The starting design is a nanobody modelled against a largely helical patch of chemosensory protein 17 from Ditrysia.

Target sequence: MRSAILLTILALVTMSLAEDAEKKEEKGKENEDKYTDRFDSLNVDEIVANRRLLVPYIKCALDRGRCTPEGKEMKAHIQDAMQTACKKCTDKQKAGARQVVNHIKDNEKIYWDELTNKYDPKGEYKPVYEAFLAGKDPQ

Starting nanobody: EVQLVESGGGLVQPGRSLTLSCAASGSLFDDDADGWYRQAPGKQRELVAAIENDWKTYADSVKGRFTISRDNAKNSIYLQMNSLRPEDTALYYCARQGFGPDSKEYWGQGTQVTVSS

Modelled complex:
Amino acid sequence: MRSAILLTILALVTMSLAEDAEKKEEKGKENEDKYTDRFDSLNVDEIVANRRLLVPYIKCALDRGRCTPEGKEMKAHIQDAMQTACKKCTDKQKAGARQVVNHIKDNEKIYWDELTNKYDPKGEYKPVYEAFLAGKDPQ
Amino acid sequence: EVQLVESGGGLVQPGRSLTLSCAASGSLFDDDADGWYRQAPGKQRELVAAIENDWKTYADSVKGRFTISRDNAKNSIYLQMNSLRPEDTALYYCARQGFGPDSKEYWGQGTQVTVSS
């Protein structure tokens, strides 16, 4: 299982704030078809607002720095999410992914080009993930 | 305000070498990401090489032939282009993505490289 690094980062980022702290329970079949939601409480708004919080996740994805547990989960899923328009993402992960990945695409040009060159070097999946980022995929 | 000025472009024969320089004015931070881009006629602009601190990245089409470097004391970025091919013909741009909470993207005007016999 893998995902786009940036999409999984965004899902992991939503877990930095307490959400309903009671628990996150895996559902049987859906957990097998979806990425883990263990990190879905990360605060995406804070990360896009603070480049010093964002850049370590980008460097983790580029193999230039240490990965947090959240970063490792994100990195493991980058390619799959990029190729499938985040098919295995939860709804919260999709929303977070669009927010942060569009931020990187719009504001981190060199990092964005390095990431797409690493994970889609032939440009083969550009129509897929760009439709996802624009909200025009089936989800 | 940062300004980037490229130089060193020109007409060269296939198999020859050329060095591009990019002089930057304004502040430089070690964590600034700098890059060389190129745009051939009728094609999209593409990243050729990037540098941040000690990390260097290259497009597959130029690996082993091109080398990016940066001299922080001179606030200058370089692209050494060896074994040039006609497919390397393009307008080459220097770019800087400043590090910081409100990063800004800066571009030069470009320098033309033409590889033709």

Residues are numbered sequentially along each chain, not by an antibody scheme. The binder's CDR2 loop meets target K59, R64, Y111 and E114, CDR1 touches I110, and CDR3 reaches R51, V55 and N107 through K109. Framework residues Y37, L47 and W107 lie against the target helix carrying K109, I110, D113 and E114. All structures and binding outcomes here are computed, not measured.

Each variant is built from, and compared with, the best design so far, called the reference.

## Variant 1: F99->S

If the F99->S variant were made, would it lose grip on the target?

No, its predicted grip tightens, and it becomes the reference. In CDR3, F99 rests against target R51 and V55, whereas serine makes no lasting contact. The contacts do not explain why giving up this packing helps.

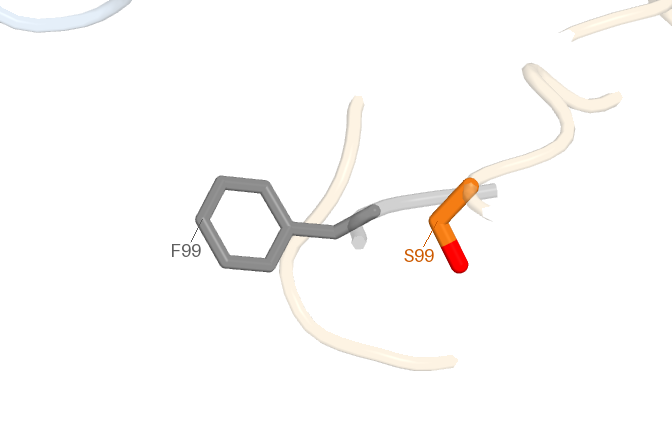
F99->S, with the old binder laid onto the new pose, the old side chain gray and the new orange; target residues, blue in other close-ups, are too distant to appear. These views use one predicted model apiece and draw its polar contacts as dashes; the description keeps to bonds found in a majority of the models.

## Variant 2: Q97->L

How does Q97->L look for binding?

Very poor: predicted binding deteriorates sharply. Q97 in CDR3 hydrogen-bonds to the target backbone at N107 and K109 and lies against E108. Leucine's side chain cannot form such bonds, which may be why the variant has no dependable pose.

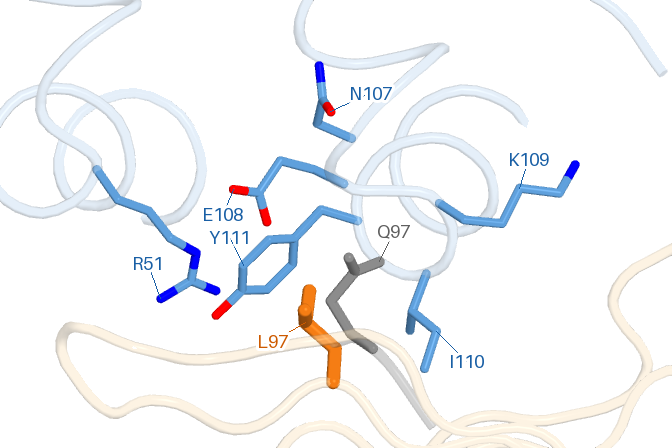
Q97->L near target N107, E108 and K109.

## Variant 3: A33->T and G35->D

After A33->T and G35->D, how well does this binder bind?

Probably far less well, and its placement becomes uncertain. In CDR1, A33 sits against target I110, which G35 just grazes. Larger, more polar side chains may crowd that hydrophobic residue, though neither substitution is tested alone.

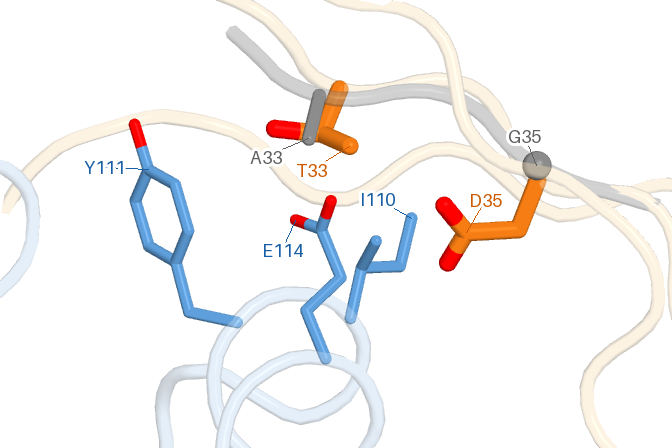
A33->T and G35->D, laid onto the reference pose, near target I110, Y111 and E114.

## Variant 4: A50->H

Suppose A50->H were introduced into the binder. What would happen to its binding?

It would probably weaken greatly. A50 in CDR2 fits against target E114, while the histidine variant cannot be placed reliably. A ring may be too large for the space a methyl group occupies.

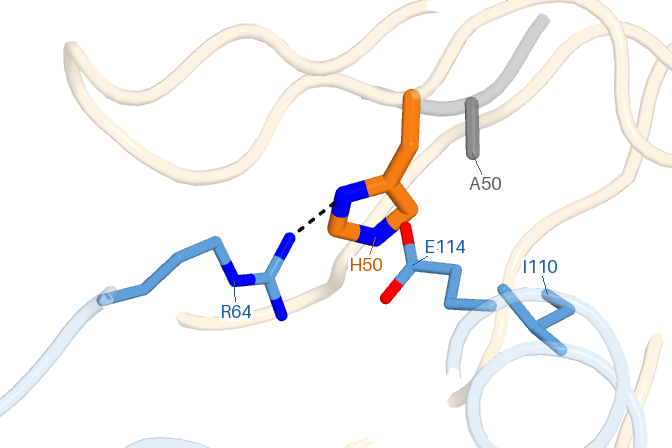
A50->H near target R64, I110 and E114.

## Variant 5: D32->G and Q97->Y

Would a variant carrying D32->G and Q97->Y lose grip?

Yes, its modelled grip loosens. In CDR1, glycine gives up the salt bridge from D32 to target R51. Y97 lies against target N107 and E108 but lacks glutamine's hydrogen bonds to the backbone. Either loss could contribute.

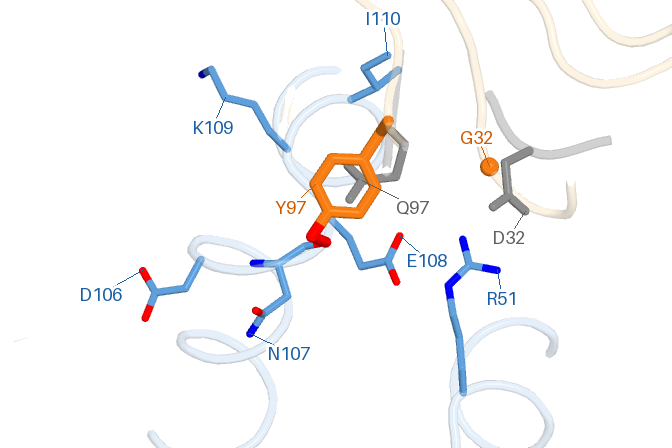
Q97->Y and D32->G near target R51, N107 and E108.

## Variant 6: D34->G and T57->R

How do D34->G and T57->R look for binding?

Very poor, with much weaker predicted binding and no settled pose. D34 in CDR1 only brushes target I110, while T57 in CDR2 hydrogen-bonds to target R64 and E114. Arginine could crowd this site and repel R64, and glycine could loosen CDR1; their effects cannot be separated.

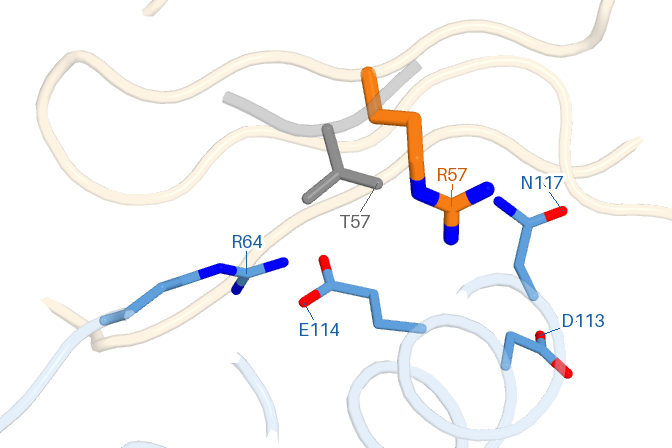
T57->R near target R64, D113, E114 and N117.

## Variant 7: Q97->Y

After Q97->Y alone, how well does the nanobody bind?

Probably far less well. Glutamine's hydrogen bonds to the target backbone are forfeited, and no trustworthy pose emerges. Variant 5 suffers less, suggesting that D32->G softens the cost of tyrosine, for reasons the contacts leave open.

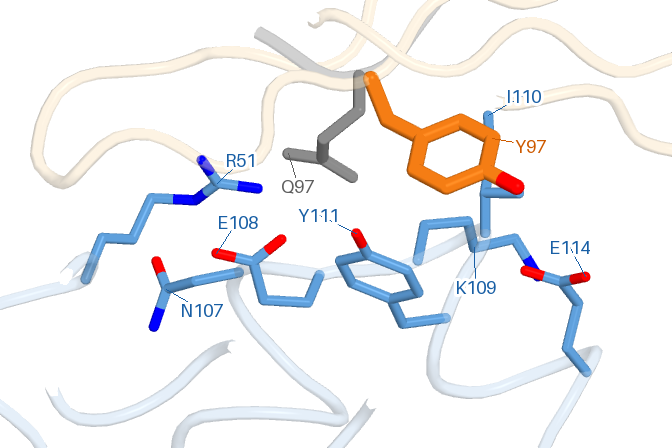
Q97->Y, laid onto the reference pose, near target N107, E108 and K109.

## Variant 8: Q97->S

Suppose Q97->S were introduced. What would happen to binding?

It would probably weaken. S97 touches target I110 instead of bonding to the backbone of N107 and K109. Serine is polar, but it seems to lack glutamine's reach.

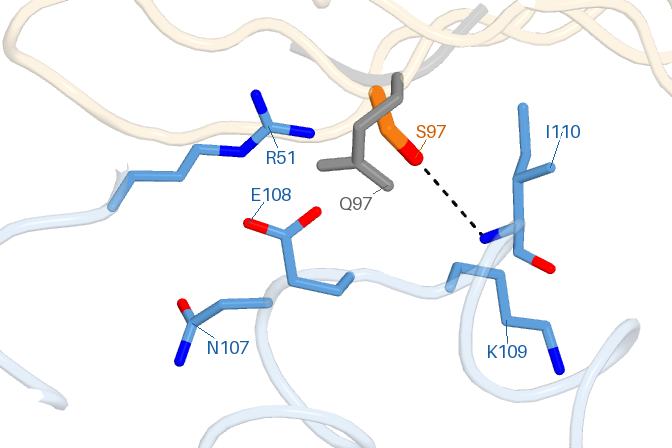
Q97->S near target N107, K109 and I110.

## Variant 9: D102->Y

If the D102->Y variant were made, would it lose grip?

No, its predicted grip stays about the same, and the substitution is not kept. Neither side chain at this CDR3 position engages the target steadily, which plausibly explains why such different chemistry matters so little.

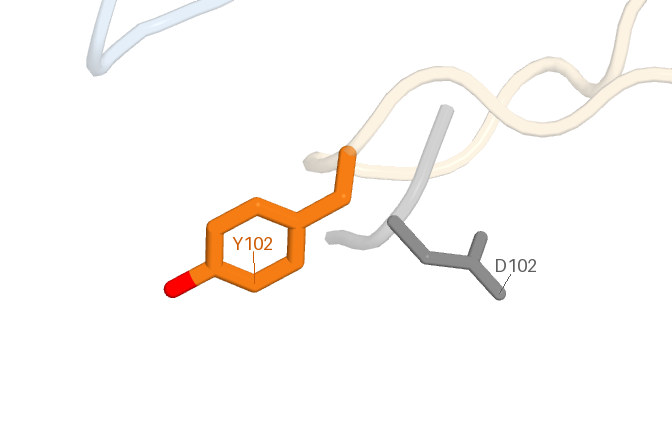
D102->Y, with the old binder laid onto the new pose and no target residue near enough to draw.

## Variant 10: A33->M and E105->D

How do A33->M and E105->D look for binding?

Very poor: computed binding falls steeply, and the pose is unresolved. Methionine may be too bulky where A33 meets target I110, echoing variant 3. In CDR3, aspartate shortens a side chain that rests on target K109. Either could be responsible.

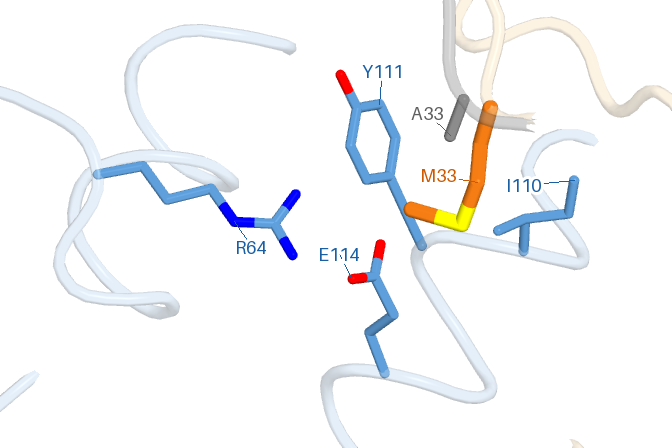
A33->M, laid onto the reference pose, near target R64, I110, Y111 and E114.

## Variant 11: R96->T and Q97->L

After R96->T and Q97->L, how well does this binder bind?

Probably much less well, with no reliable placement. R96 in CDR3 only skims target I110. Leucine removes the amide that bonds to the target backbone and is already very costly alone, so threonine's effect is unclear.

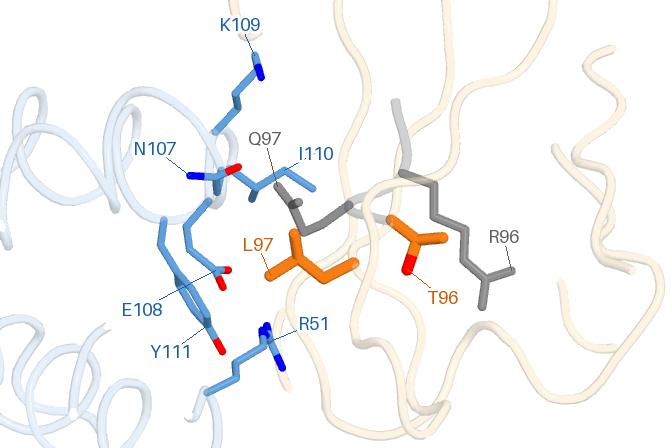
Q97->L and R96->T near target N107, K109 and I110.

## Variant 12: E52->R and T57->D

Suppose E52->R and T57->D were introduced into CDR2. What would happen to binding?

It would probably weaken. E52 forms salt bridges with target K59 and R64 and a hydrogen bond with Y111. R52 instead pairs with target E114 and still touches Y111, but sits near positive R64. D57 trades threonine's hydrogen bonds for one to target N117, close to negative D113.

The pose shifts, perhaps in response to these like charges. Binder A50, W55 and G98 gain contacts with target I110, E114 and R51 respectively, while framework Y37 loses target D113 and L47 loses E114. The new contacts apparently do not repay the losses.

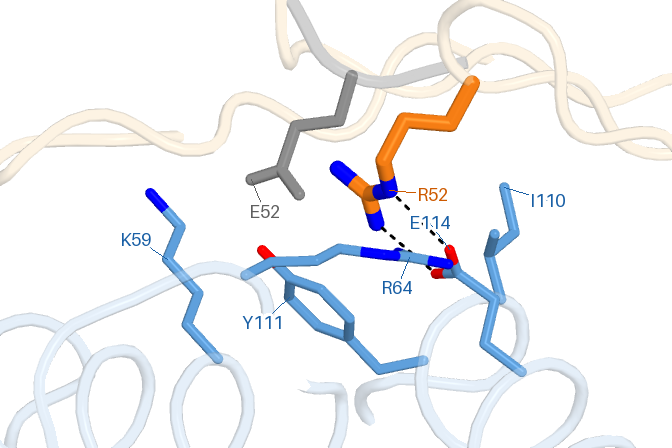
E52->R near target K59, R64, Y111 and E114.

## Variant 13: E52->V and Q97->E

Would a variant with E52->V and Q97->E lose grip?

Yes, its predicted grip loosens greatly, and its pose is in doubt. Valine cannot form salt bridges with target K59 and R64. Glutamate keeps glutamine's shape but cannot donate hydrogen bonds to backbone carbonyls, and may repel target E108. Both changes are plausible causes.

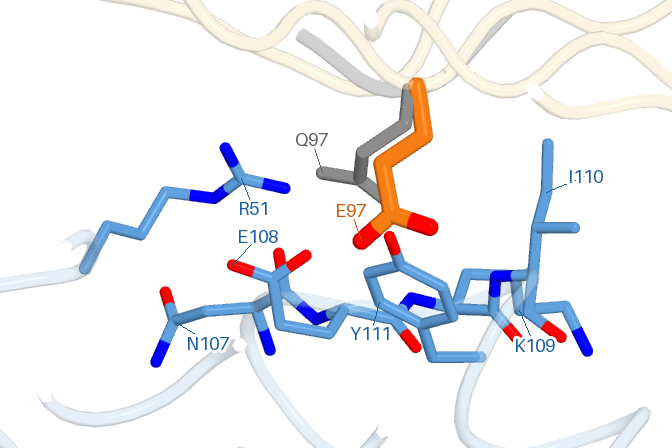
Q97->E, laid onto the reference pose, near target N107, E108 and K109.

## Variant 14: W55->I

How does W55->I look for binding?

Very poor: modelled binding drops sharply, leaving no convincing pose. W55 in CDR2 lies against target R64. A broad aromatic ring suits arginine's flat, positive end, an attraction that branched isoleucine probably cannot replace.

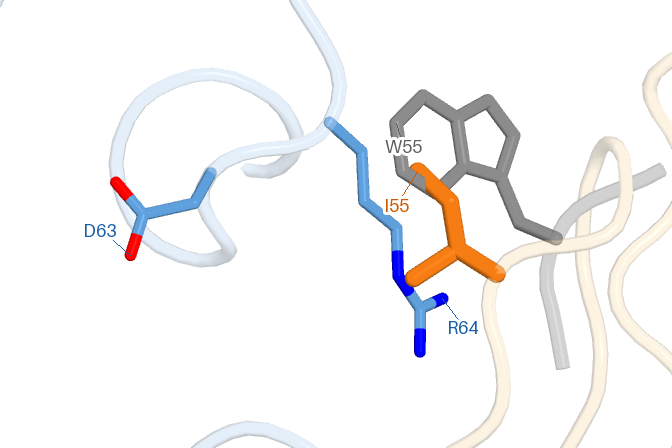
W55->I near target D63 and R64.

## Variant 15: W55->D

After W55->D, how well does the nanobody bind?

Probably less well than the reference. D55 still touches target R64, and the backbone of binder S99 gains a hydrogen bond to target R51. A negative charge may suit R64 better than isoleucine does, without making up for tryptophan's surface.

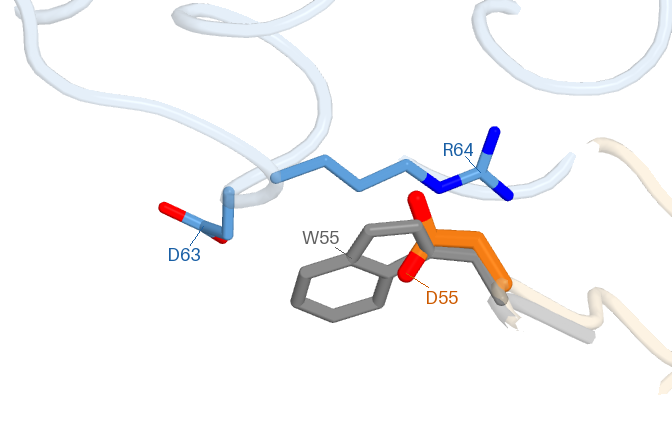
W55->D near target D63 and R64.

## Variant 16: E105->L

Suppose E105->L were introduced. What would happen to binding?

It would likely improve greatly, and this variant becomes the reference. Both side chains rest against target K109, but glutamate forms no salt bridge there despite its opposite charge. Leucine may better match the hydrocarbon stem of that lysine.

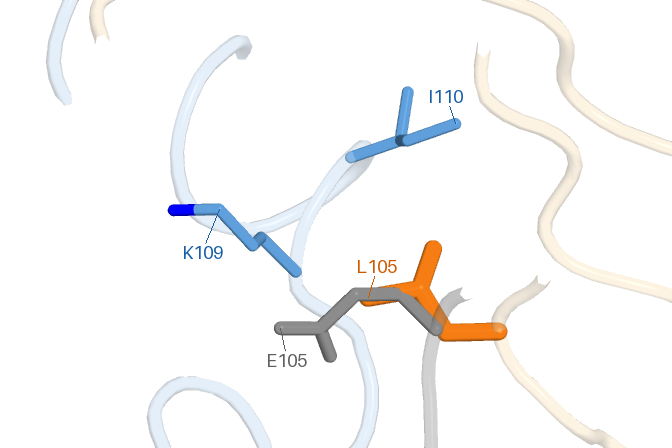
E105->L near target K109 and I110.

## Variant 17: D54->S and G98->T

If D54->S and G98->T were made together, would the binder lose grip?

No, its predicted grip tightens, and both are kept. Position 54 in CDR2 has no stable target contact before or after, and position 98 in CDR3 still only grazes target R51. Elsewhere, binder D31 gains a salt bridge with target K59, while Q97 loses its bond to the K109 backbone. The benefit may be indirect and cannot be assigned to either substitution.

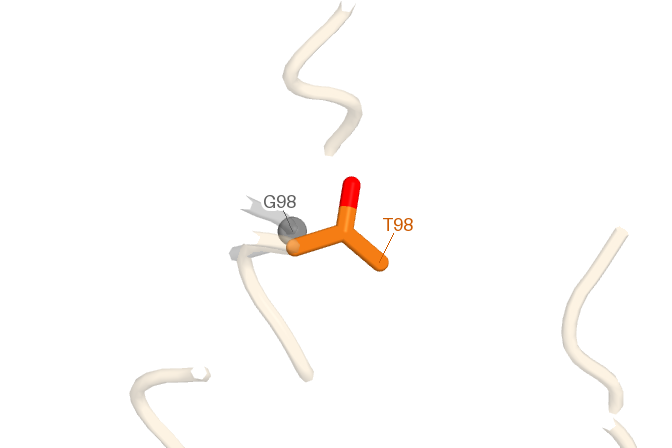
G98->T, with no target residue near enough to draw.

## What this target wants

The best design overall is variant 17, carrying D54->S, G98->T, F99->S and E105->L. Its predicted binding is far better than the start's, and its interface is modelled with confidence.

Final sequence: EVQLVESGGGLVQPGRSLTLSCAASGSLFDDDADGWYRQAPGKQRELVAAIENSWKTYADSVKGRFTISRDNAKNSIYLQMNSLRPEDTALYYCARQTSGPDSKLYWGQGTQVTVSS

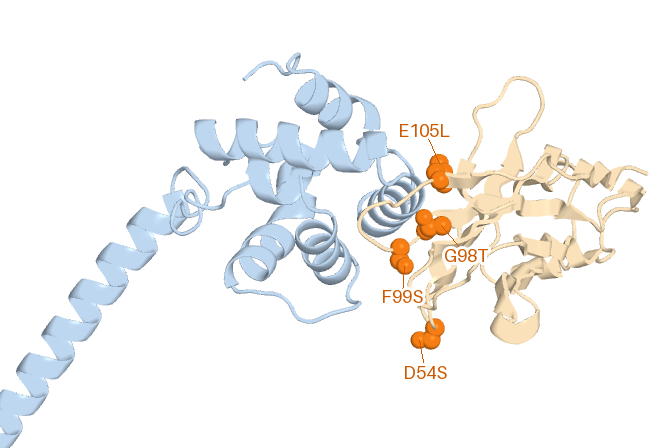
The final complex, with the target pale blue, the binder pale orange and side chains that differ from the start as orange spheres.

The predictions favor hydrophobic cover for target K109 and I110, supplied by binder L105, Y37, W107 and A33, with leucine at 105 the clearest single gain. Around target K59 and R64, they favor acidic partners, E52 and D31, and the aromatic face of W55. Binder T57 adds hydrogen bonds to target R64 and E114, while L47 and the small A50 fit against the helix.

Glutamine is preferred at binder position 97 over every replacement tried, although it is not among the final design's main contacts. Serine is favored over phenylalanine at 99, and 102 tolerates tyrosine. The predictions discourage bulk at 50 and loss of the ring at 55. Less certainly, because the evidence comes from paired substitutions, they also discourage larger residues at 33 and 35, loss of the negative charge at 52, and charged residues at 57.